Student: The target is phosphoribosyl-ATP pyrophosphatase from Alphaproteobacteria: MSDAIQRLYAKVTLERGGNPKTSRTAKLFADGRTKIAKKLIEEASEVSLECVASNRDEVIHESVDLLYNWIVLLSEMGIRPAEIWHEMERREAEYGIAGKLPKSDNGNGNGNDSPCTGKKKAVGRP

The starting design is a 65-residue minibinder: QYSESYLRMRDRFVRRIEARNLSPAQKRAVLESWERAMAPFRHINEPPDPDDDAQNERRLARRLQ

Computed backbone of the complex, before any changes:
Amino acid sequence: MSDAIQRLYAKVTLERGGNPKTSRTAKLFADGRTKIAKKLIEEASEVSLECVASNRDEVIHESVDLLYNWIVLLSEMGIRPAEIWHEMERREAEYGIAGKLPKSDNGNGNGNDSPCTGKKKAVGRP
Amino acid sequence: QYSESYLRMRDRFVRRIEARNLSPAQKRAVLESWERAMAPFRHINEPPDPDDDAQNERRLARRLQ
Repeated sequence: MSDAIQRLYAKVTLERGGNPKTSRTAKLFADGRTKIAKKLIEEASEVSLECVASNRDEVIHESVDLLYNWIVLLSEMGIRPAEIWHEMERREAEYGIAGKLPKSDNGNGNGNDSPCTGKKKAVGRP
Repeated sequence: QYSESYLRMRDRFVRRIEARNLSPAQKRAVLESWERAMAPFRHINEPPDPDDDAQNERRLARRLQ
């Protein structure tokens, strides 16, 4: 997952200053921040519409467009995806109650299903 | 009052809403949420963008029941 976002960010960022007539990404950067912000809301609205309509496949299609426009916005602002992941980790640390017993997420021992731990590491594999 | 580009954008989204099998209440709720989110752009006028129209037509062509 992070590799796909990193690759998209790199490709989008390389499109800055490209030819707007042949690159939609270059056109978005040339149009500027207001257009980029507007496109993000448009794509989010399409995802929401398909969600309400229970169209799972269309939610997937529109979510790709949403992620693309989000990545264009990050690049326009000079924000790298790692900065977003760092903020997510910081928030998890704040909500992760101090006192949870550390469990090895590297598989050094069996995951203990004892009642003392939640399922927070259930999808720890990328 | 509202810019022509905003009204074009709204019309495209309304057509998308109408193409879905939703109740009148659901259609109103989705449109109202959209209008609130798009309020900052109501008075910004931009030239027509053929890519927006082409994208909307592709979305409409992907009909769902």

What does the site look like?

Tutor: It is mostly helical. The target offers a basic patch around K27, K35, K38 and K39, an acidic stretch including E43, E46, E58, E62 and D65, and hydrophobic surface at I41, L49 and V52. All structures and binding effects here are computed and would need experimental confirmation. Each trial alters the best design so far, the template.

Student: The first trial is R16L+I17M+D51L. Binder R16 forms salt bridges with target E46 and E50 and lies against L49; I17 grazes target L49, and D51 grazes R24 and K27. Should these swaps go into affinity maturation?

Tutor: No; they are predicted to undermine binding. No reliable pose emerges, so lost charge pairing is only a possible cause.

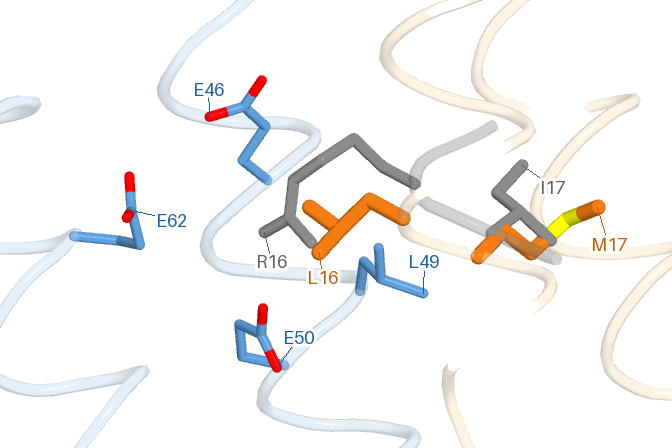
R16L and I17M near target E46, L49 and E50, with old side chains gray, new ones orange and target residues blue. Only one of the repeated predictions is pictured each time, with dashes for its possible hydrogen bonds; only those that persist from model to model count as bonds in the text.

Student: Binder A37 brushes target I41, while F41 rests on target T34, A37 and K38. Is A37V+F41Q worth pursuing?

Tutor: No, it is predicted to bind worse. Its placement is uncertain, but polar glutamine probably replaces the ring's packing poorly.

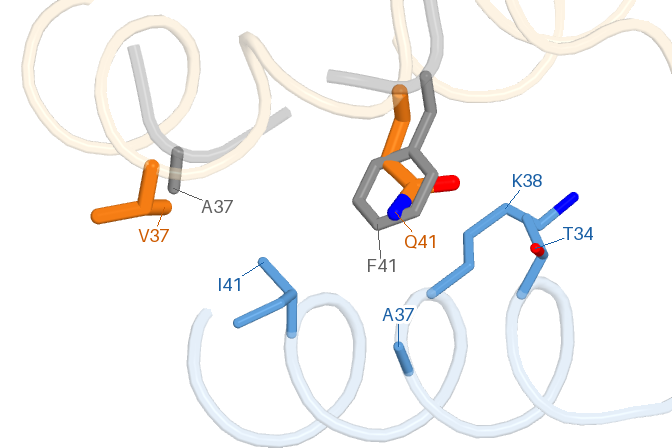
F41Q and A37V beside target T34, A37, K38 and I41.

Student: D51Q+R59N changes the lightly engaged D51 along with R59, which pairs with target E43, E62 and D65. The binding consequence?

Tutor: Decline, as modelled. The new contacts are unresolved, though neutral asparagine cannot keep salt bridges to that acidic cluster.

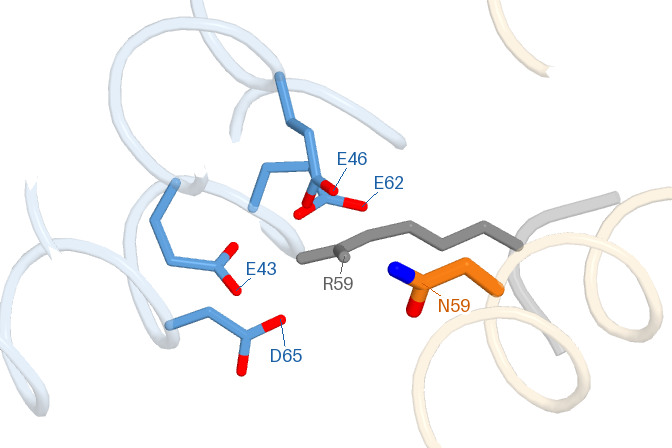
R59N among target E43, E46, E62 and D65.

Student: Binder Q26 touches target V52, binder E46 pairs with target K38, and R59 faces the acidic cluster. What's the outcome of Q26L+E46Y+R59L?

Tutor: A predicted reduction, without a dependable pose. Both variants lacking R59 fall back, suggesting its charge matters, although neither isolates it.

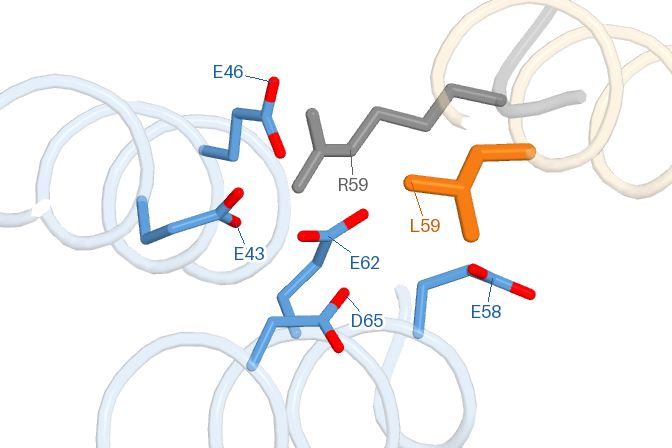
R59L facing target E43, E58, E62 and D65.

Student: R16H+D49Y replaces R16, partner of target E46 and E50, and D49, which bridges target K27 and K35 near D31. True or false: this binds less well than the template.

Tutor: True, by prediction. The geometry is unclear, but tyrosine may miss aspartate's attraction to the lysines.

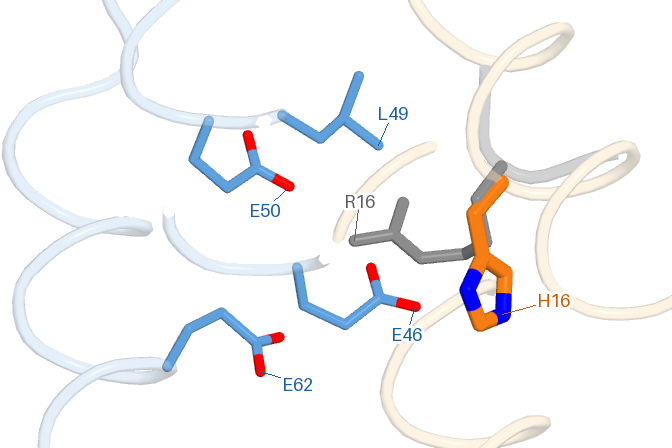
R16H near target E46, L49 and E50.

Student: Besides D49 at those lysines, D49S+Q55Y+R62Y changes Q55, hydrogen-bonded to target K39 and E43, and R62, paired with target E58 and E62. Should it go into maturation?

Tutor: No; computed binding weakens, and no clear arrangement emerges. Any of the altered polar interactions could be responsible.

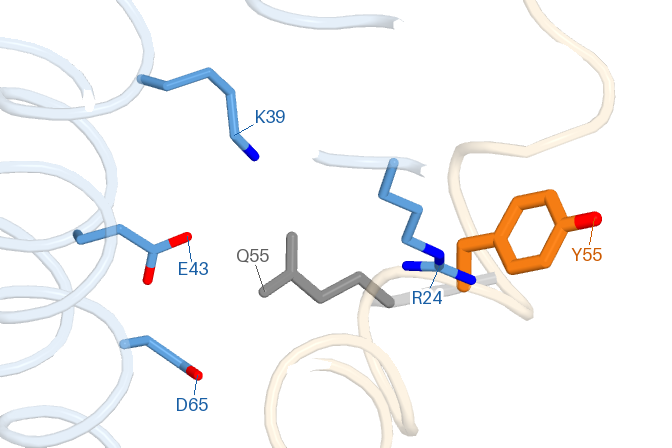
Q55Y, laid onto the template's pose, near target R24, K39, E43 and D65.

Student: Binder E46 pairs with target K38, and D49 with target K27 and K35. Is E46L+D49Q worth pursuing?

Tutor: No, it is predicted to bind far worse. It cannot be placed reliably, but neutralizing both loop acids plausibly weakens attraction to the basic patch.

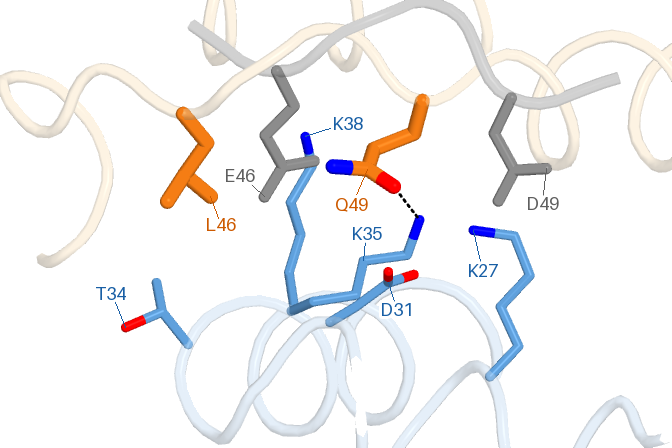
D49Q and E46L beside target K27, K35 and K38.

Student: R16G+L64P changes R16, at target E46, L49 and E50, and L64, which has no lasting contact. What's the effect?

Tutor: None, or nearly none, in the prediction. G16 only skims target L49, while binder V30 now packs there. So R16's salt bridges may be dispensable, unless proline offsets their loss. The template stays.

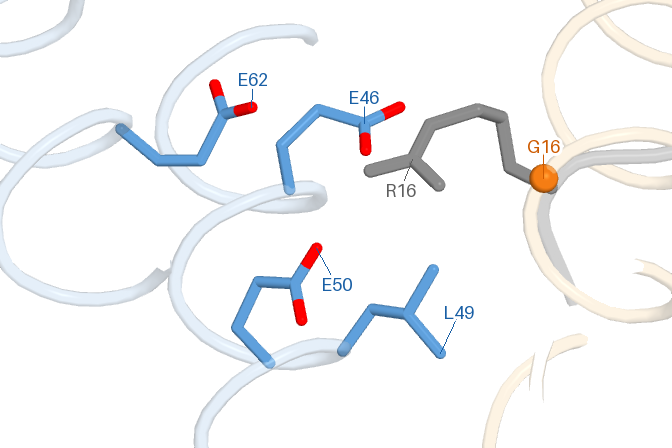
R16G near target E46, L49 and E50.

Student: Binder V30 sits against target V52, and L64 has no steady partner. What's the outcome of V30L+L64P?

Tutor: A predicted improvement, and this becomes the template. L30 reaches target S48, L49 and V52, while P64 settles against target N55 and E58. The longer leucine may cover the hydrophobic patch better, but either swap could contribute.

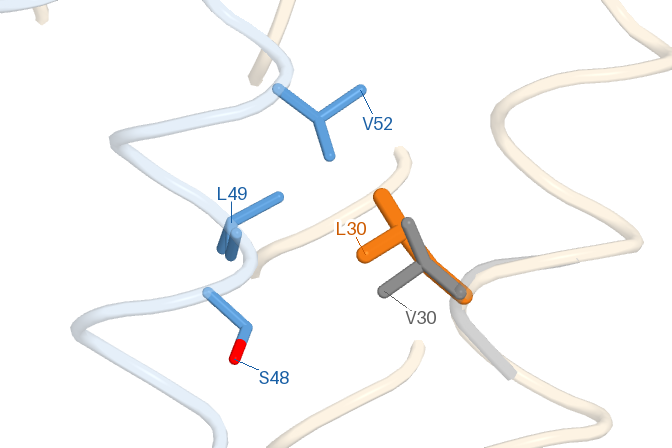
V30L beside target S48, L49 and V52.

Student: D51 skims target R24 and K27; R62 bridges target E58 and E62. True or false: D51K+R62A binds less well than the template.

Tutor: True, as computed. There is no trustworthy pose, but lysine would bring positive charge toward basic residues, and alanine cannot pair with the glutamates.

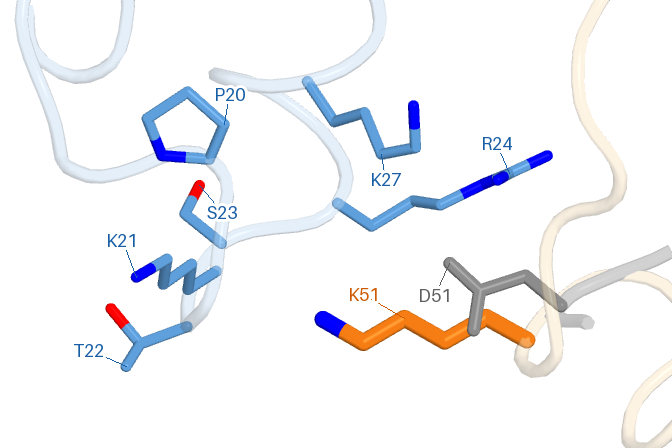
D51K near target P20 through R24, and K27.

Student: L30 covers target S48, L49 and V52, while D52 pairs with target K39 near E42. Should L30N+D52L go into maturation?

Tutor: No; predicted binding drops sharply, leaving the pose uncertain. A polar group facing hydrophobic surface and a hydrocarbon facing charges both look mismatched.

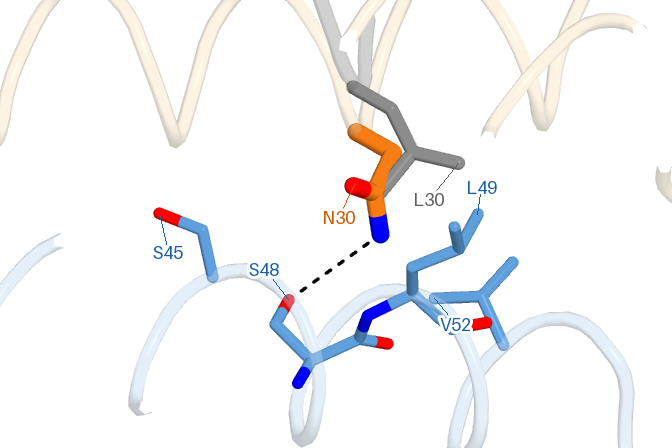
L30N beside target S45, S48, L49 and V52.

Student: Binder A37 lightly meets target I41, and binder E46 bridges target K38. Is A37G+E46F worth pursuing?

Tutor: Yes, it is predicted to bind better, and both swaps join the template. G37 still grazes I41, while F46 lies against target T34, K35 and K38. Lysines have long hydrocarbon stems, so ring packing may repay the lost salt bridge. Binder D52 also gains a bridge to target R24. The earlier tyrosine and leucine at position 46 come with other charge losses, which may explain their different results.

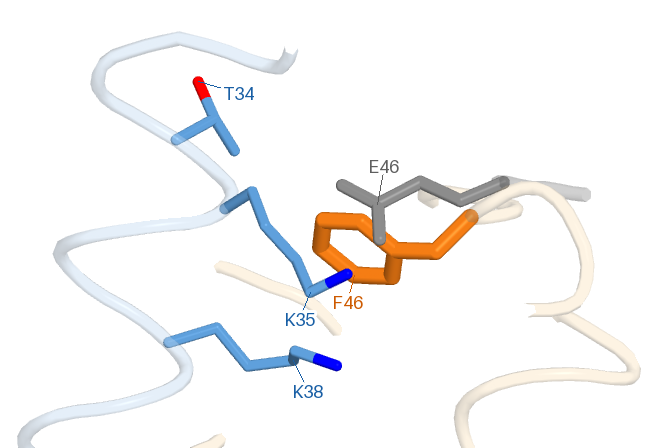
E46F beside target T34, K35 and K38.

Student: W34 just reaches target S45, and M38 contacts target K38, I41 and E42. A verdict on W34F+M38L?

Tutor: Decline, and a large predicted one. F34 rests on S45, and L38 keeps I41 and E42 but loses K38. Branched leucine may fit less well than flexible methionine, though these modest contact changes hardly explain the size.

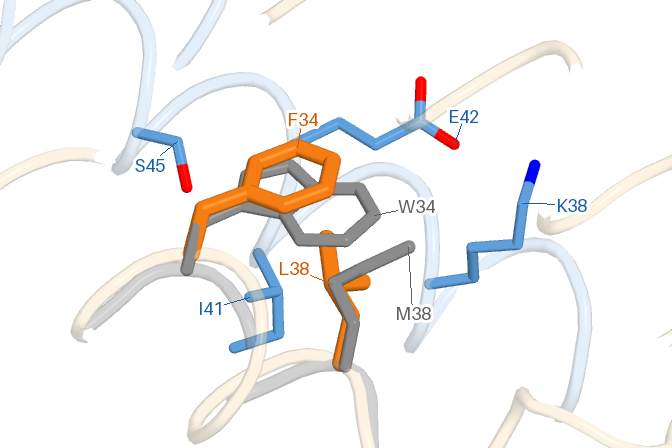
M38L and W34F near target K38, I41, E42 and S45.

Student: M9 leans on target K38, R36 has no steady partner, and G37 brushes target I41. What's the outcome of M9L+R36S+G37A?

Tutor: A large computed reduction. L9 touches target K38 and E42, while the other two positions gain nothing. Elsewhere, binder D49 and D51 lose bridges to target R24, and M38 loses target E42, so the harm may be indirect.

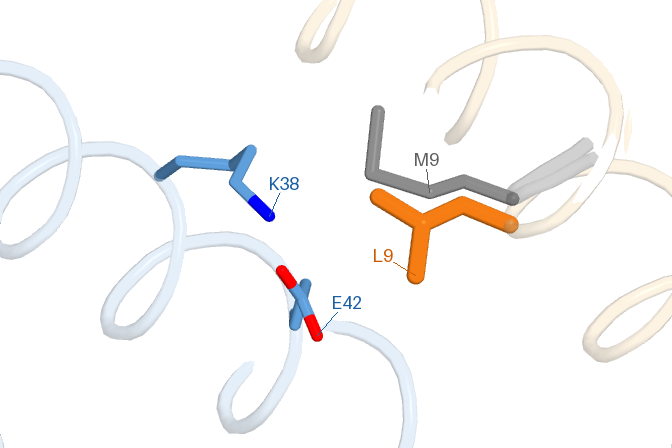
M9L beside target K38 and E42.

Student: F41 covers target T34, A37 and K38; D52 bridges target R24, K35 and K39. True or false: F41V+D52G binds as well as the template.

Tutor: False; it is expected to bind far worse. No convincing pose emerges, but the smaller residues presumably sacrifice both packing and charge pairing.

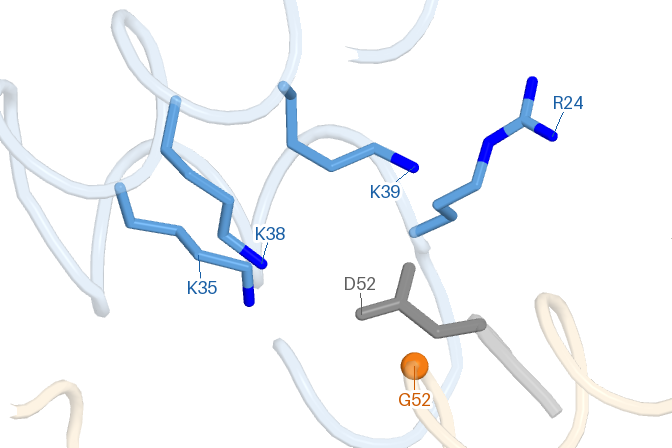
D52G among target R24, K35, K38 and K39.

Student: I44 grazes target T34, and Q65 makes no lasting contact. Should I44N+Q65Y go into maturation?

Tutor: No; modelled binding weakens. N44 still grazes T34, and Y65 only brushes target N55. Binder D49 and D51 again lose their bridges to target R24, perhaps because the loop shifts.

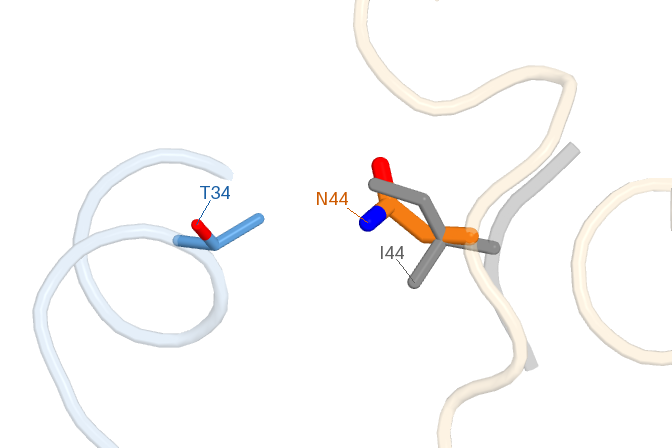
I44N beside target T34.

Student: R62 now pairs with target E62, while R63 has no steady partner. Is R62K+R63A worth pursuing?

Tutor: Not for binding; the prediction is about unchanged, so the template stays. K62 pairs with target E58 instead, and A63 remains unengaged. Either positive side chain seems adequate at binder position 62.

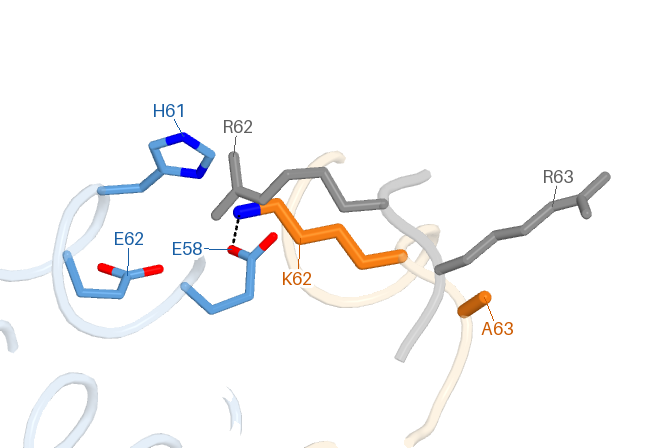
R62K and R63A near target E58, H61 and E62.

Student: M9 touches target K38, L30 covers target S48, L49 and V52, and Q55 hydrogen-bonds to target K39, E43 and D65. A verdict on M9S+L30V+Q55R?

Tutor: Improvement, predicted to be large, making this the template. S9 hydrogen-bonds to target K38 and E42, V30 retains L49 and V52, and R55 forms a salt bridge with target E43 despite nearby R24 and K39. Binder W34 also settles against target S45. The new polar interactions may outweigh the repulsion, but no swap is isolated.

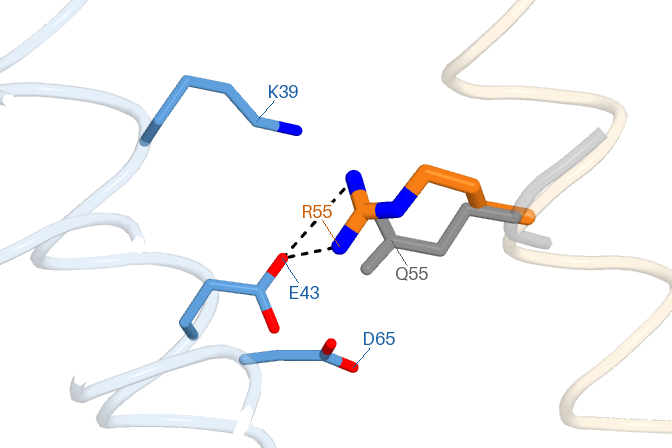
Q55R near target K39, E43 and D65.

Student: Which design comes out best overall?

Tutor: That one, with predicted binding far better than the start. It carries M9S+A37G+E46F+Q55R+L64P, with position 30 back to valine: QYSESYLRSRDRFVRRIEARNLSPAQKRAVLESWERGMAPFRHINFPPDPDDDARNERRLARRPQ

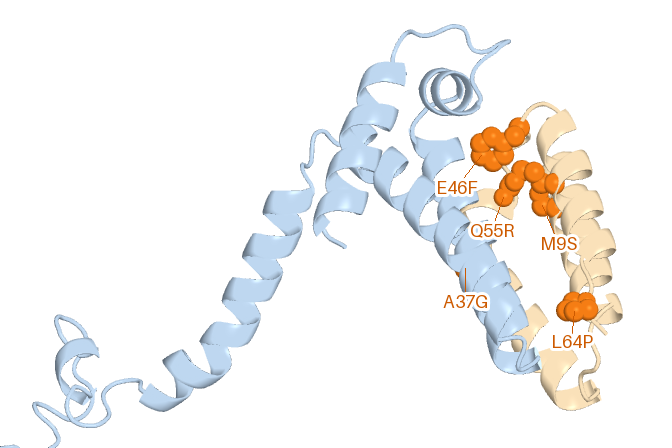
The final complex, with the target pale blue, the binder pale orange and side chains that differ from the start as orange spheres.

Student: So what does this target want from a binder?

Tutor: The predictions favor hydrophobic packing combined with matched charges. Binder F13, L22 and valine or leucine at 30 cover the surface around target L49 and V52. W34, M38 and the rings of F41 and F46 follow the target helix from S45 back to T34, where even the lysine stems offer packing.

They also favor acids at binder 49, 51 and 52, facing target R24, K27, K35 and K39, and positive residues at 55, 59 and 62, facing the acidic stretch. A small hydrogen-bonding residue at binder 9 appears to suit target K38 and E42, while R16 may be more negotiable than its salt bridges suggest.

Since the swaps come in groups, the cautions are inferences: avoid neutralizing binder D49, D52 or R59, shrinking F41, making position 30 polar, or replacing W34 and M38 together.